Engineer: This site on a bacterial MoaD/ThiS family protein mixes greasy side chains with charges and exposed backbone. An antibody Fv has to cover the former without leaving the latter short of partners.

The target: MQIVLRSNFDIAGMQGGDTVELREGASVRSLLDLVAQRCQLTLIDSKSGQIKGSDFTIILNGKEYPFWPQGLATPLQDADVVQILVMPLAGG

The starting Fv: VH: QVQLVQSGSELKKPGASVKVSCKASEYTFTFYYMNWVKQAPGQGFEWMGWIFTFTGQPTYAQGFTGRFVFSLDTSVSTAYLQISSLKAEDTATYYCANGLNGTINYWGQGTTVTVSS VL: DVVMTQTPPSLPVNPGEPASISCRSSQSVLYSDGNNYLHWYLQKPGQSPQLLIYKASNRASGVPDRFSGSGSGTDFTLKISWVEAEDVGVYFCSQQSESGSTFGGGTKLEIK

Co-folded model of the target and the binder:
């Protein structure tokens, strides 16, 4: 399946706004692991298992991570839009 | 500095329509939601909903699912609020405001719509 | 909908004195990421709203240190350690959920 991945930082092997090929039934976690590997970033706090929200905002089809009922296990579907933003606008 | 510049205030009769524009600058428009917020005279704020600027998918708050339409023109970084079949109760100042990270952040200057019989 | 209850509705204060505004939500605004999605805004006379405090306790850029936010879950407080004439206006709390935002009824801060 094809996922639309957008970011405000460079991801190795990608040109901003590119699609990413993932296996059918892959989760948001699988996509984030791929991005973390390519960027040598830590997106997930190893202790809590949650997104390191002070550094990143993750958005799936317009819904921000804290509001996903299945969290990182949320299954992706073809043509889903995932945005990964560092230091986004939030009052400063 | 982020700026949201709204179209000018409007005087309308009941039953007419109005389209308020909100032009964004100094940030990447399609990374952030656009919210619309109503403030009736002497009243607090009612969140009307938001639009996901990348896809154009709107979400309307309860009470704003009928006569209210959010739209975009991403080529000019502009969001629109259209209100049809205007009623006296639609008299208010309407704000656009960008949002991300669970927060409504920068607000436009407001557009006052007055509906008079 | 999440109902936001704000008290007091009007708050007359002498210059240089502290002020405190309360906001209560009908359900918890604390999410699994450990953040409270509760924000404070000021609308000065004749102006559009400006963000003061986001996620309960973080000051927005350019907001003076005399503004502070506290609380968690359902009960939140905005404090002004000393009030200045420029602080006059209406203060609003808001919350965000998966269903969008709702706002408190506002607190009008006035100089005595």
């Amino acid at each position: 399946m094809q996922i639309v991945l957008r970011s405000n930082f460079d991801i190795a092997g990608m040109q901003g706004g590119d699609t990413v090929e993932l296996r059918e039934g892959a989760s948001v976690r699988s996509l984030l692991d791929l991005v973390a590997q390519r960027c040598q970033l830590t997106l997930i706090d190893s202790k809590s298992g949650q997104i390191k929200g002070s550094d990143f905002t993750i958005i799936l089809n317009g819904k921000e991570y804290p509001f996903w009922p299945q969290g990182l296990a949320t299954p992706l579907q073809d043509a889903d839009v995932v945005q990964i933003l560092v230091m986004p606008l939030a009052g400063g | 500095q982020v700026q949201l510049v709204q179209s000018g205030s409007e005087l309308k009769k009941p039953g007419a329509s109005v389209k308020v524009s909100c032009k964004a600058s100094e940030y990447t428009f399609t990374f952030y939601y656009m919210n619309w917020v109503k403030q009736a005279p002497g009243q607090g704020f009612e969140w009307m909903g938001w639009i996901f600027t990348f896809t154009g998918q709107p979400t309307y708050a309860q009470g704003f699912t009928g006569r209210f339409v959010f739209s975009l023109d991403t080529s000019v970084s502009t969001a629109y609020l259209q209100i049809s079949s205007l009623k006296a109760e639609d008299t208010a100042t309407y704000y656009c405001a960008n949002g991300l990270n669970g927060t409504i952040n920068y607000w436009g200057q407001g557009t006052t719509v007055t509906v008079s019989s | 909908d999440v109902v936001m209850t704000q008290t007091p509705p009007s708050l007359p204060v002498n210059p240089g004195e502290p002020a405190s505004i309360s906001c209560r939500s009908s359900q918890s605004v604390l999410y699994s990421d450990g953040n409270n999605y509760l924000h404070w805004y000021l609308q000065k006379p004749g102006q559009s709203p400006q963000l003061l405090i986001y996620k309960a306790s973080n000051r927005a850029s350019g907001v003076p240190d005399r503004f502070s936010g506290s609380g968690s879950g359902t009960d939140f407080t905005l404090k002004i350690s000393w009030v200045e004439a420029e602080d006059v206006g209406v203060y609003f709390c808001s919350q965000q959920s998966e269903s969008g935002s709702t706002f408190g009824g506002g607190t009008k801060l006035e100089i005595k």

Analyst: Every structure and binding verdict here comes from computation, and none is measured. HC and LC mark the binder's heavy and light chains, and numbering is sequential along each chain.

Engineer: HC F54, in CDR-H2, rests against target V4, R6 and V81. Is the mutant with F to W at position 54 predicted to bind better?

Analyst: No, predicted comparable, so the starting design remains the incumbent. The larger ring also reaches target V82 and Q83, but HC T30 loses its backbone hydrogen bond to target R6, and HC F52 leaves target N61. These changes may cancel.

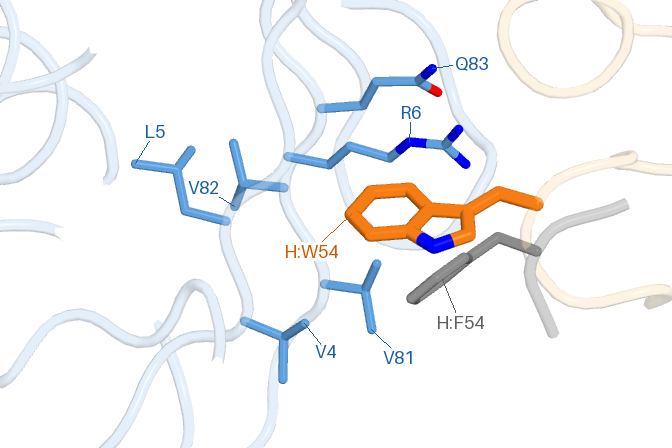
HC F to W at position 54 beside target V4, R6, V81 and Q83, with the old side chain gray, the new orange and the target blue. In every panel, a dashed line is a polar contact in that particular model; the discussion ignores those that don't recur across predictions.

Engineer: HC Q57, in the same loop, has no lasting target contact. Any binding penalty from Q to K at position 57?

Analyst: None predicted, and no bonus either, so the incumbent stays. Lysine also finds no stable partner, which probably leaves its charge little to do.

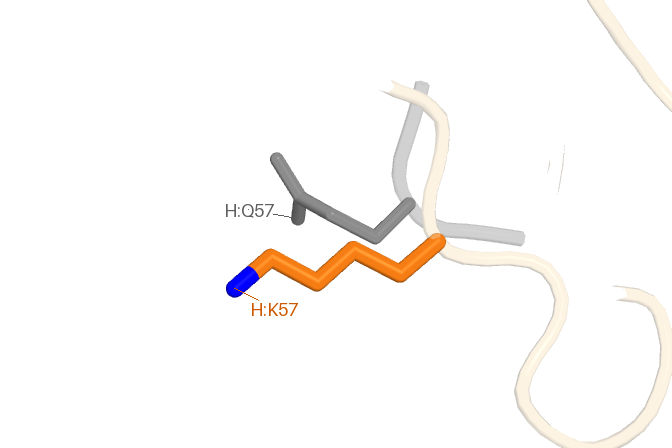
HC Q to K at position 57, with no target residue near enough to draw.

Engineer: HC Y33, in CDR-H1, touches target G62 and E64 and hydrogen-bonds to the G62 backbone. Quick check on Y to F at position 33: gain, loss, or wash?

Analyst: A predicted wash, and tyrosine stays. Phenylalanine gives up the hydrogen bond, keeps both neighbors and adds target I59. Contacts elsewhere with target L85 and F67 drop out. The hydroxyl seems dispensable.

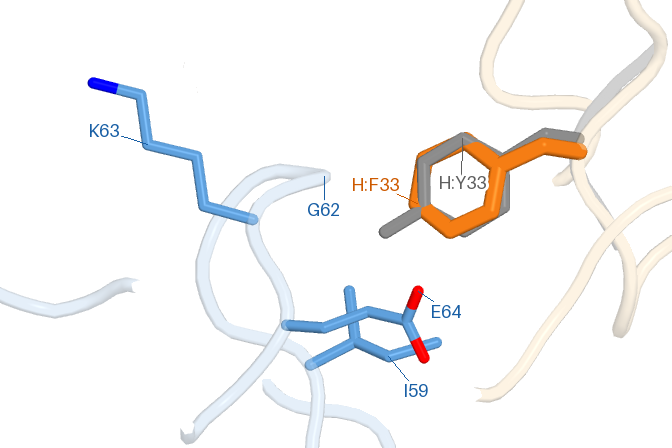
HC Y to F at position 33, with target I59, G62 and E64.

Engineer: LC Y37, in CDR-L1, lies against target P66 and F67, and framework LC Y54 meets target G91. Should Y to P at position 37 and Y to I at position 54 go into affinity maturation together?

Analyst: No, they are predicted to undermine binding. The mutant has no reliable modelled placement, so contacts cannot explain it. Losing two rings could hurt, as could proline's backbone constraint, but neither swap can be singled out.

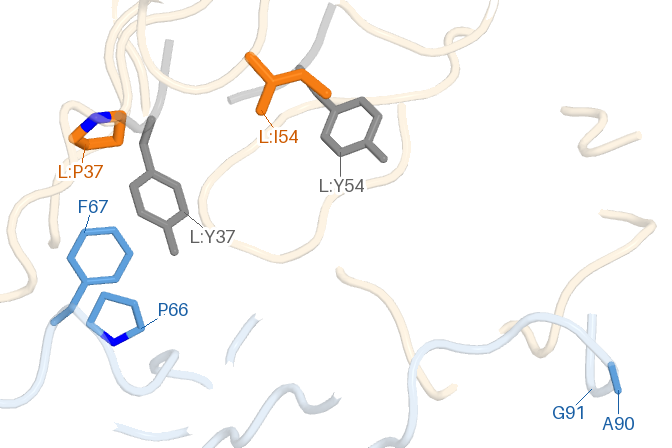
LC Y to P at position 37 and Y to I at position 54, with target P66, F67 and G91.

Engineer: HC N101, in CDR-H3, hydrogen-bonds to target T57 and, through its backbone, to target E64. Tell me plainly whether N to M at position 101 helps or harms.

Analyst: It helps predicted binding, and this mutant becomes the incumbent. Methionine keeps the backbone bond and trades the T57 bond for contact with target K63 and F67. Nearby packing shifts both ways, and HC F31 gains a backbone bond to target Q83. A flexible nonpolar chain plausibly suits the phenyl ring and lysine's hydrocarbon stem.

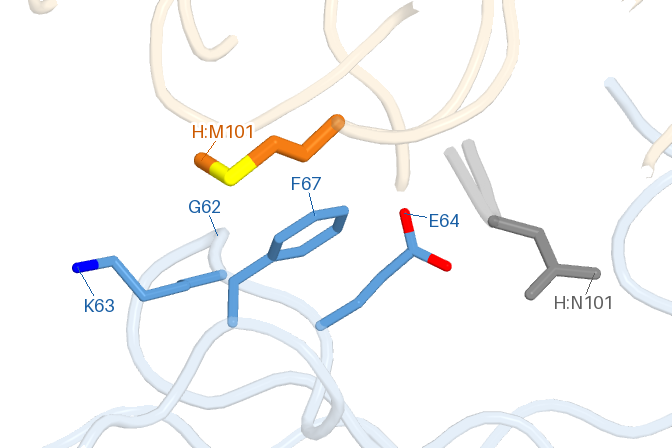
HC N to M at position 101 near target K63, E64 and F67, with the old binder overlaid on the new pose.

Engineer: HC Y32, in CDR-H1, now touches target L85 and G91 and hydrogen-bonds to the backbone of target P88. Is Y to W at position 32 predicted to give a better binder?

Analyst: No, predicted worse, so it is dropped. Tryptophan sits against target P88 and L89 without that bond. HC F31 loses its bond to target Q83, and HC L100 leaves target I59. The extra bulk may displace its neighbors.

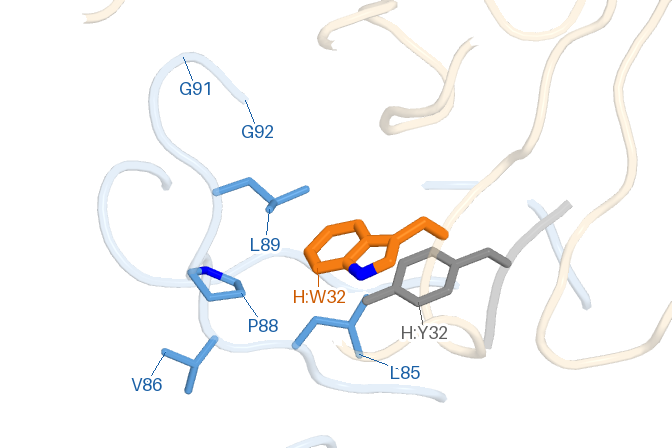
HC Y to W at position 32, with target L85, P88, L89 and G91.

Engineer: HC G102, in CDR-H3, bonds to target E64 through its backbone. Any penalty from G to N at position 102?

Analyst: None; it's a predicted bonus, and it joins HC M101 in the new incumbent. Asparagine preserves the backbone bond and reaches target F67, probably filling space that glycine leaves empty.

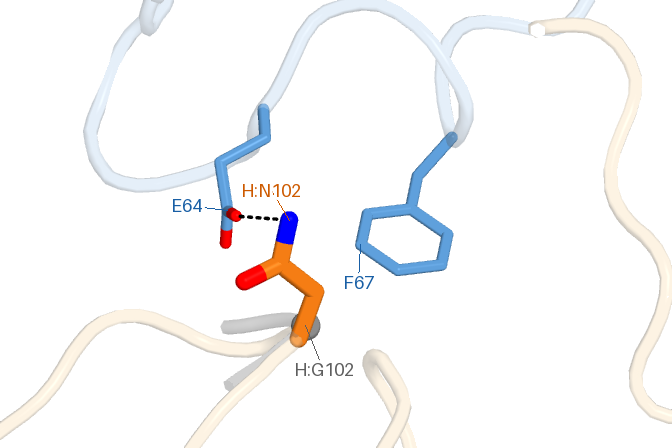
HC G to N at position 102, with target E64 and F67.

Engineer: HC Y33 still touches target G62 and bonds to its backbone. Y to T at position 33: gain, loss, or wash?

Analyst: A predicted loss, so the incumbent stands. Threonine makes no lasting contact, and HC M101 loses target F67, although HC L100 gains target T57. Since phenylalanine is tolerated in the starting design, the ring's reach is probably what matters.

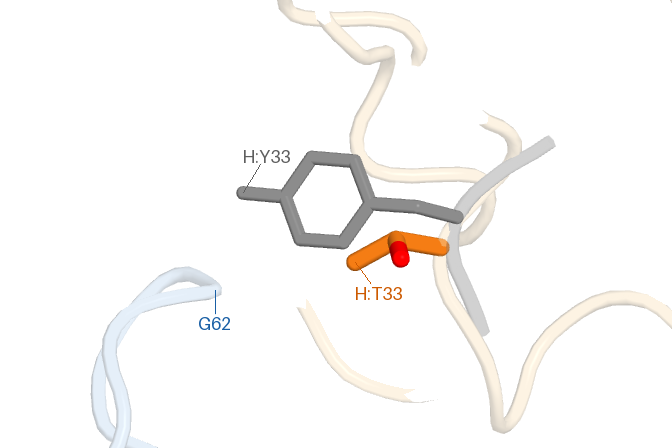
HC Y to T at position 33, with target G62.

Engineer: HC G99, in CDR-H3, only grazes target L89. Should G to R at position 99 go forward?

Analyst: No, it is predicted to undermine binding severely. No dependable pose emerges, so I can only infer that a long, charged side chain crowds or reshapes the loop.

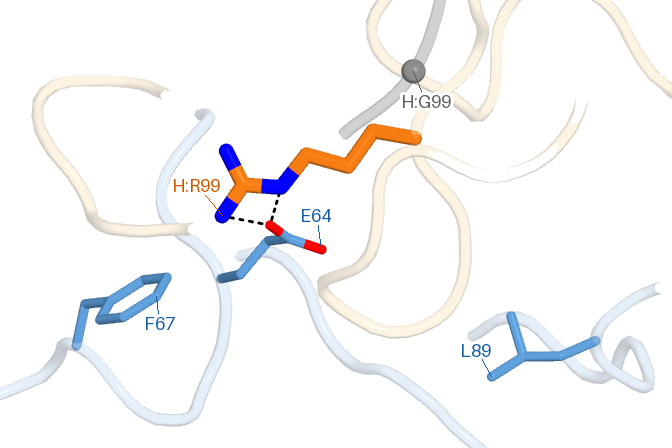
HC G to R at position 99, with target E64, F67 and L89.

Engineer: Next door, HC L100 nestles among target I59, E64 and P88. Does L to F at position 100 help or harm?

Analyst: It harms predicted binding greatly, and leucine stays. The ring keeps those neighbors and adds target T57 and L85, while HC Y27 loses target L89 and LC Y37 loses target F67. The contacts hardly explain so large a drop. Perhaps the rigid ring wedges the surfaces apart.

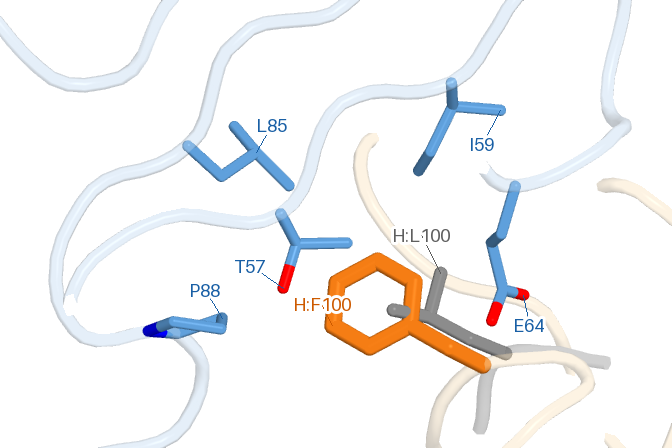
HC L to F at position 100, with target T57, I59, E64, L85 and P88.

Engineer: HC Y106, at the end of CDR-H3, has no persistent target partner. Is Y to F at position 106 predicted to bind better?

Analyst: No, predicted comparable, and the incumbent holds. Phenylalanine merely brushes target L89, so the hydroxyl probably contributes little.

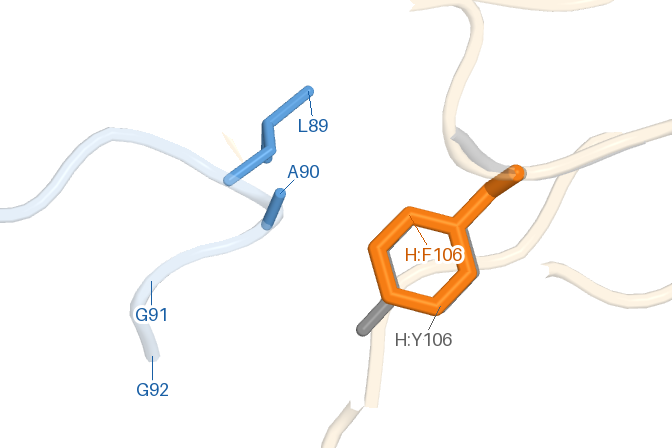
HC Y to F at position 106, with target L89 through G92.

Engineer: In CDR-H2, HC F52 touches target G62, and HC F54 meets target R6 and V81. Any penalty from F to N at position 52 with F to Y at position 54?

Analyst: None; the pair is a predicted bonus, and both enter the incumbent. HC N52 just skims G62, HC Y54 keeps R6 and V81, and HC L100 gains target T57. More polar side chains may suit a partly exposed edge, but the contacts offer little explanation, and neither swap is tested alone.

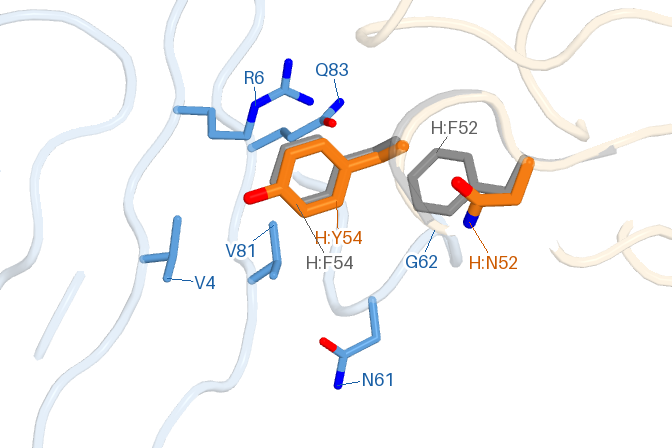
HC F to N at position 52 and F to Y at position 54, with target R6, G62 and V81.

Engineer: HC M101 lies along target K63, E64 and F67, with its backbone bonded to E64. LC S32, in CDR-L1, grazes target Q50 and P66. HC M to K at position 101 plus LC S to Q at position 32: gain, loss, or wash?

Analyst: A large predicted loss, so neither is kept. There is no trustworthy pose to inspect. A positive charge beside target K63 could be repelled where methionine fits, but the LC swap may also contribute.

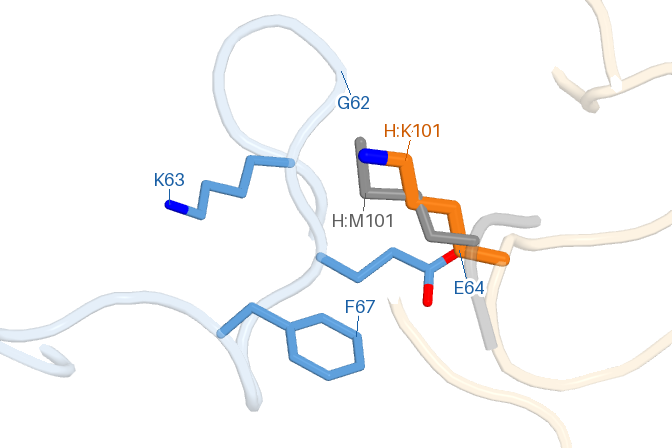
HC M to K at position 101, with target K63, E64 and F67.

Engineer: LC S97, in CDR-L3, touches target F67. Should S to R at position 97 go into affinity maturation?

Analyst: No, it is expected to weaken binding sharply. The complex cannot be modelled with confidence. Arginine may be too large and too charged for the space beside that ring.

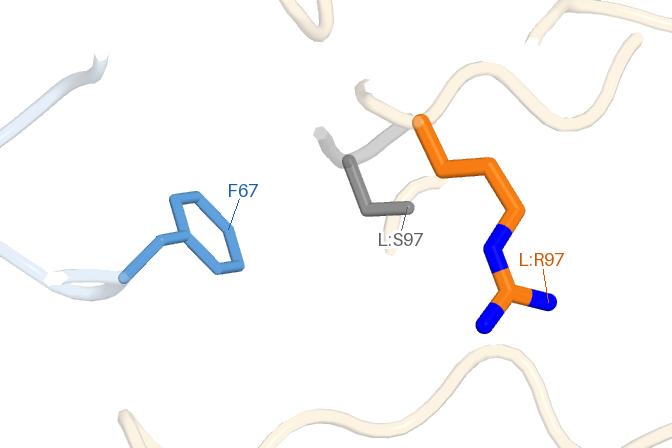
LC S to R at position 97, with target F67.

Engineer: In this incumbent, HC Y106 contacts target G92. Plainly, does Y to V at position 106 help or harm?

Analyst: Neither, really, as predicted binding is about the same, and tyrosine stays. Valine holds no regular contact. With phenylalanine also neutral, this position looks peripheral.

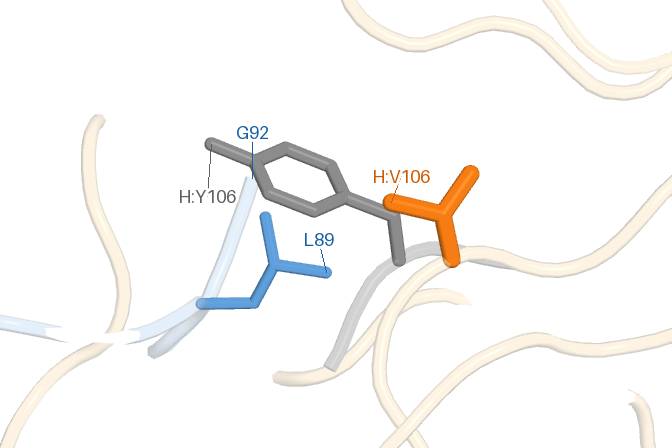
HC Y to V at position 106, with target L89 and G92.

Engineer: Which design comes out best overall?

Analyst: The one with four HC swaps: F to N at position 52, F to Y at position 54, N to M at position 101 and G to N at position 102. It is predicted to bind far better than the start, with a confidently modelled interface.

Its sequence: VH: QVQLVQSGSELKKPGASVKVSCKASEYTFTFYYMNWVKQAPGQGFEWMGWINTYTGQPTYAQGFTGRFVFSLDTSVSTAYLQISSLKAEDTATYYCANGLMNTINYWGQGTTVTVSS VL: DVVMTQTPPSLPVNPGEPASISCRSSQSVLYSDGNNYLHWYLQKPGQSPQLLIYKASNRASGVPDRFSGSGSGTDFTLKISWVEAEDVGVYFCSQQSESGSTFGGGTKLEIK

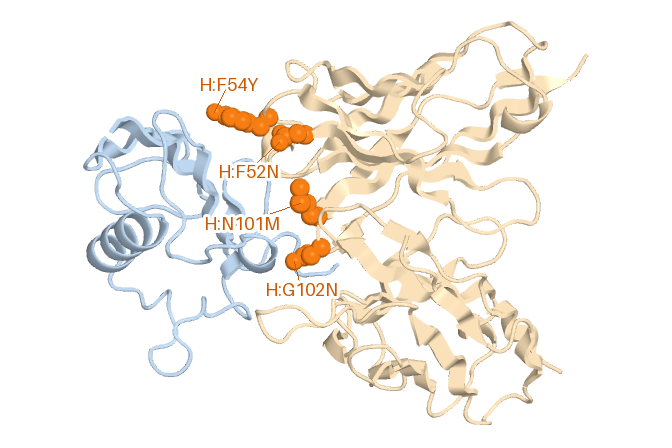
The whole final complex, with the target pale blue, the binder pale orange and the changed side chains as orange spheres.

Engineer: So what does this target want from a binder?

Analyst: The predictions favor a snug CDR-H3. That means leucine at HC 100 against target I59 and P88, a flexible nonpolar chain at HC 101 beside target K63 and F67, and a compact amide at HC 102, which in the final model also hydrogen-bonds to target E64. The backbones of HC 101 and 102 hold E64 too. LC Y31, Y37 and S97 surround target F67, while LC E98 forms a salt bridge with target K63.

They also favor aromatics at HC 31 to 33, with tyrosine over tryptophan at 32 and a ring at 33, and the pairing of HC N52 with Y54. HC 57 and 106 appear tolerant. They disfavor extra bulk at HC 100, arginine at HC 99 or LC 97, and, less certainly because the swaps are paired, lysine at HC 101 or losing the tyrosines at LC 37 and 54.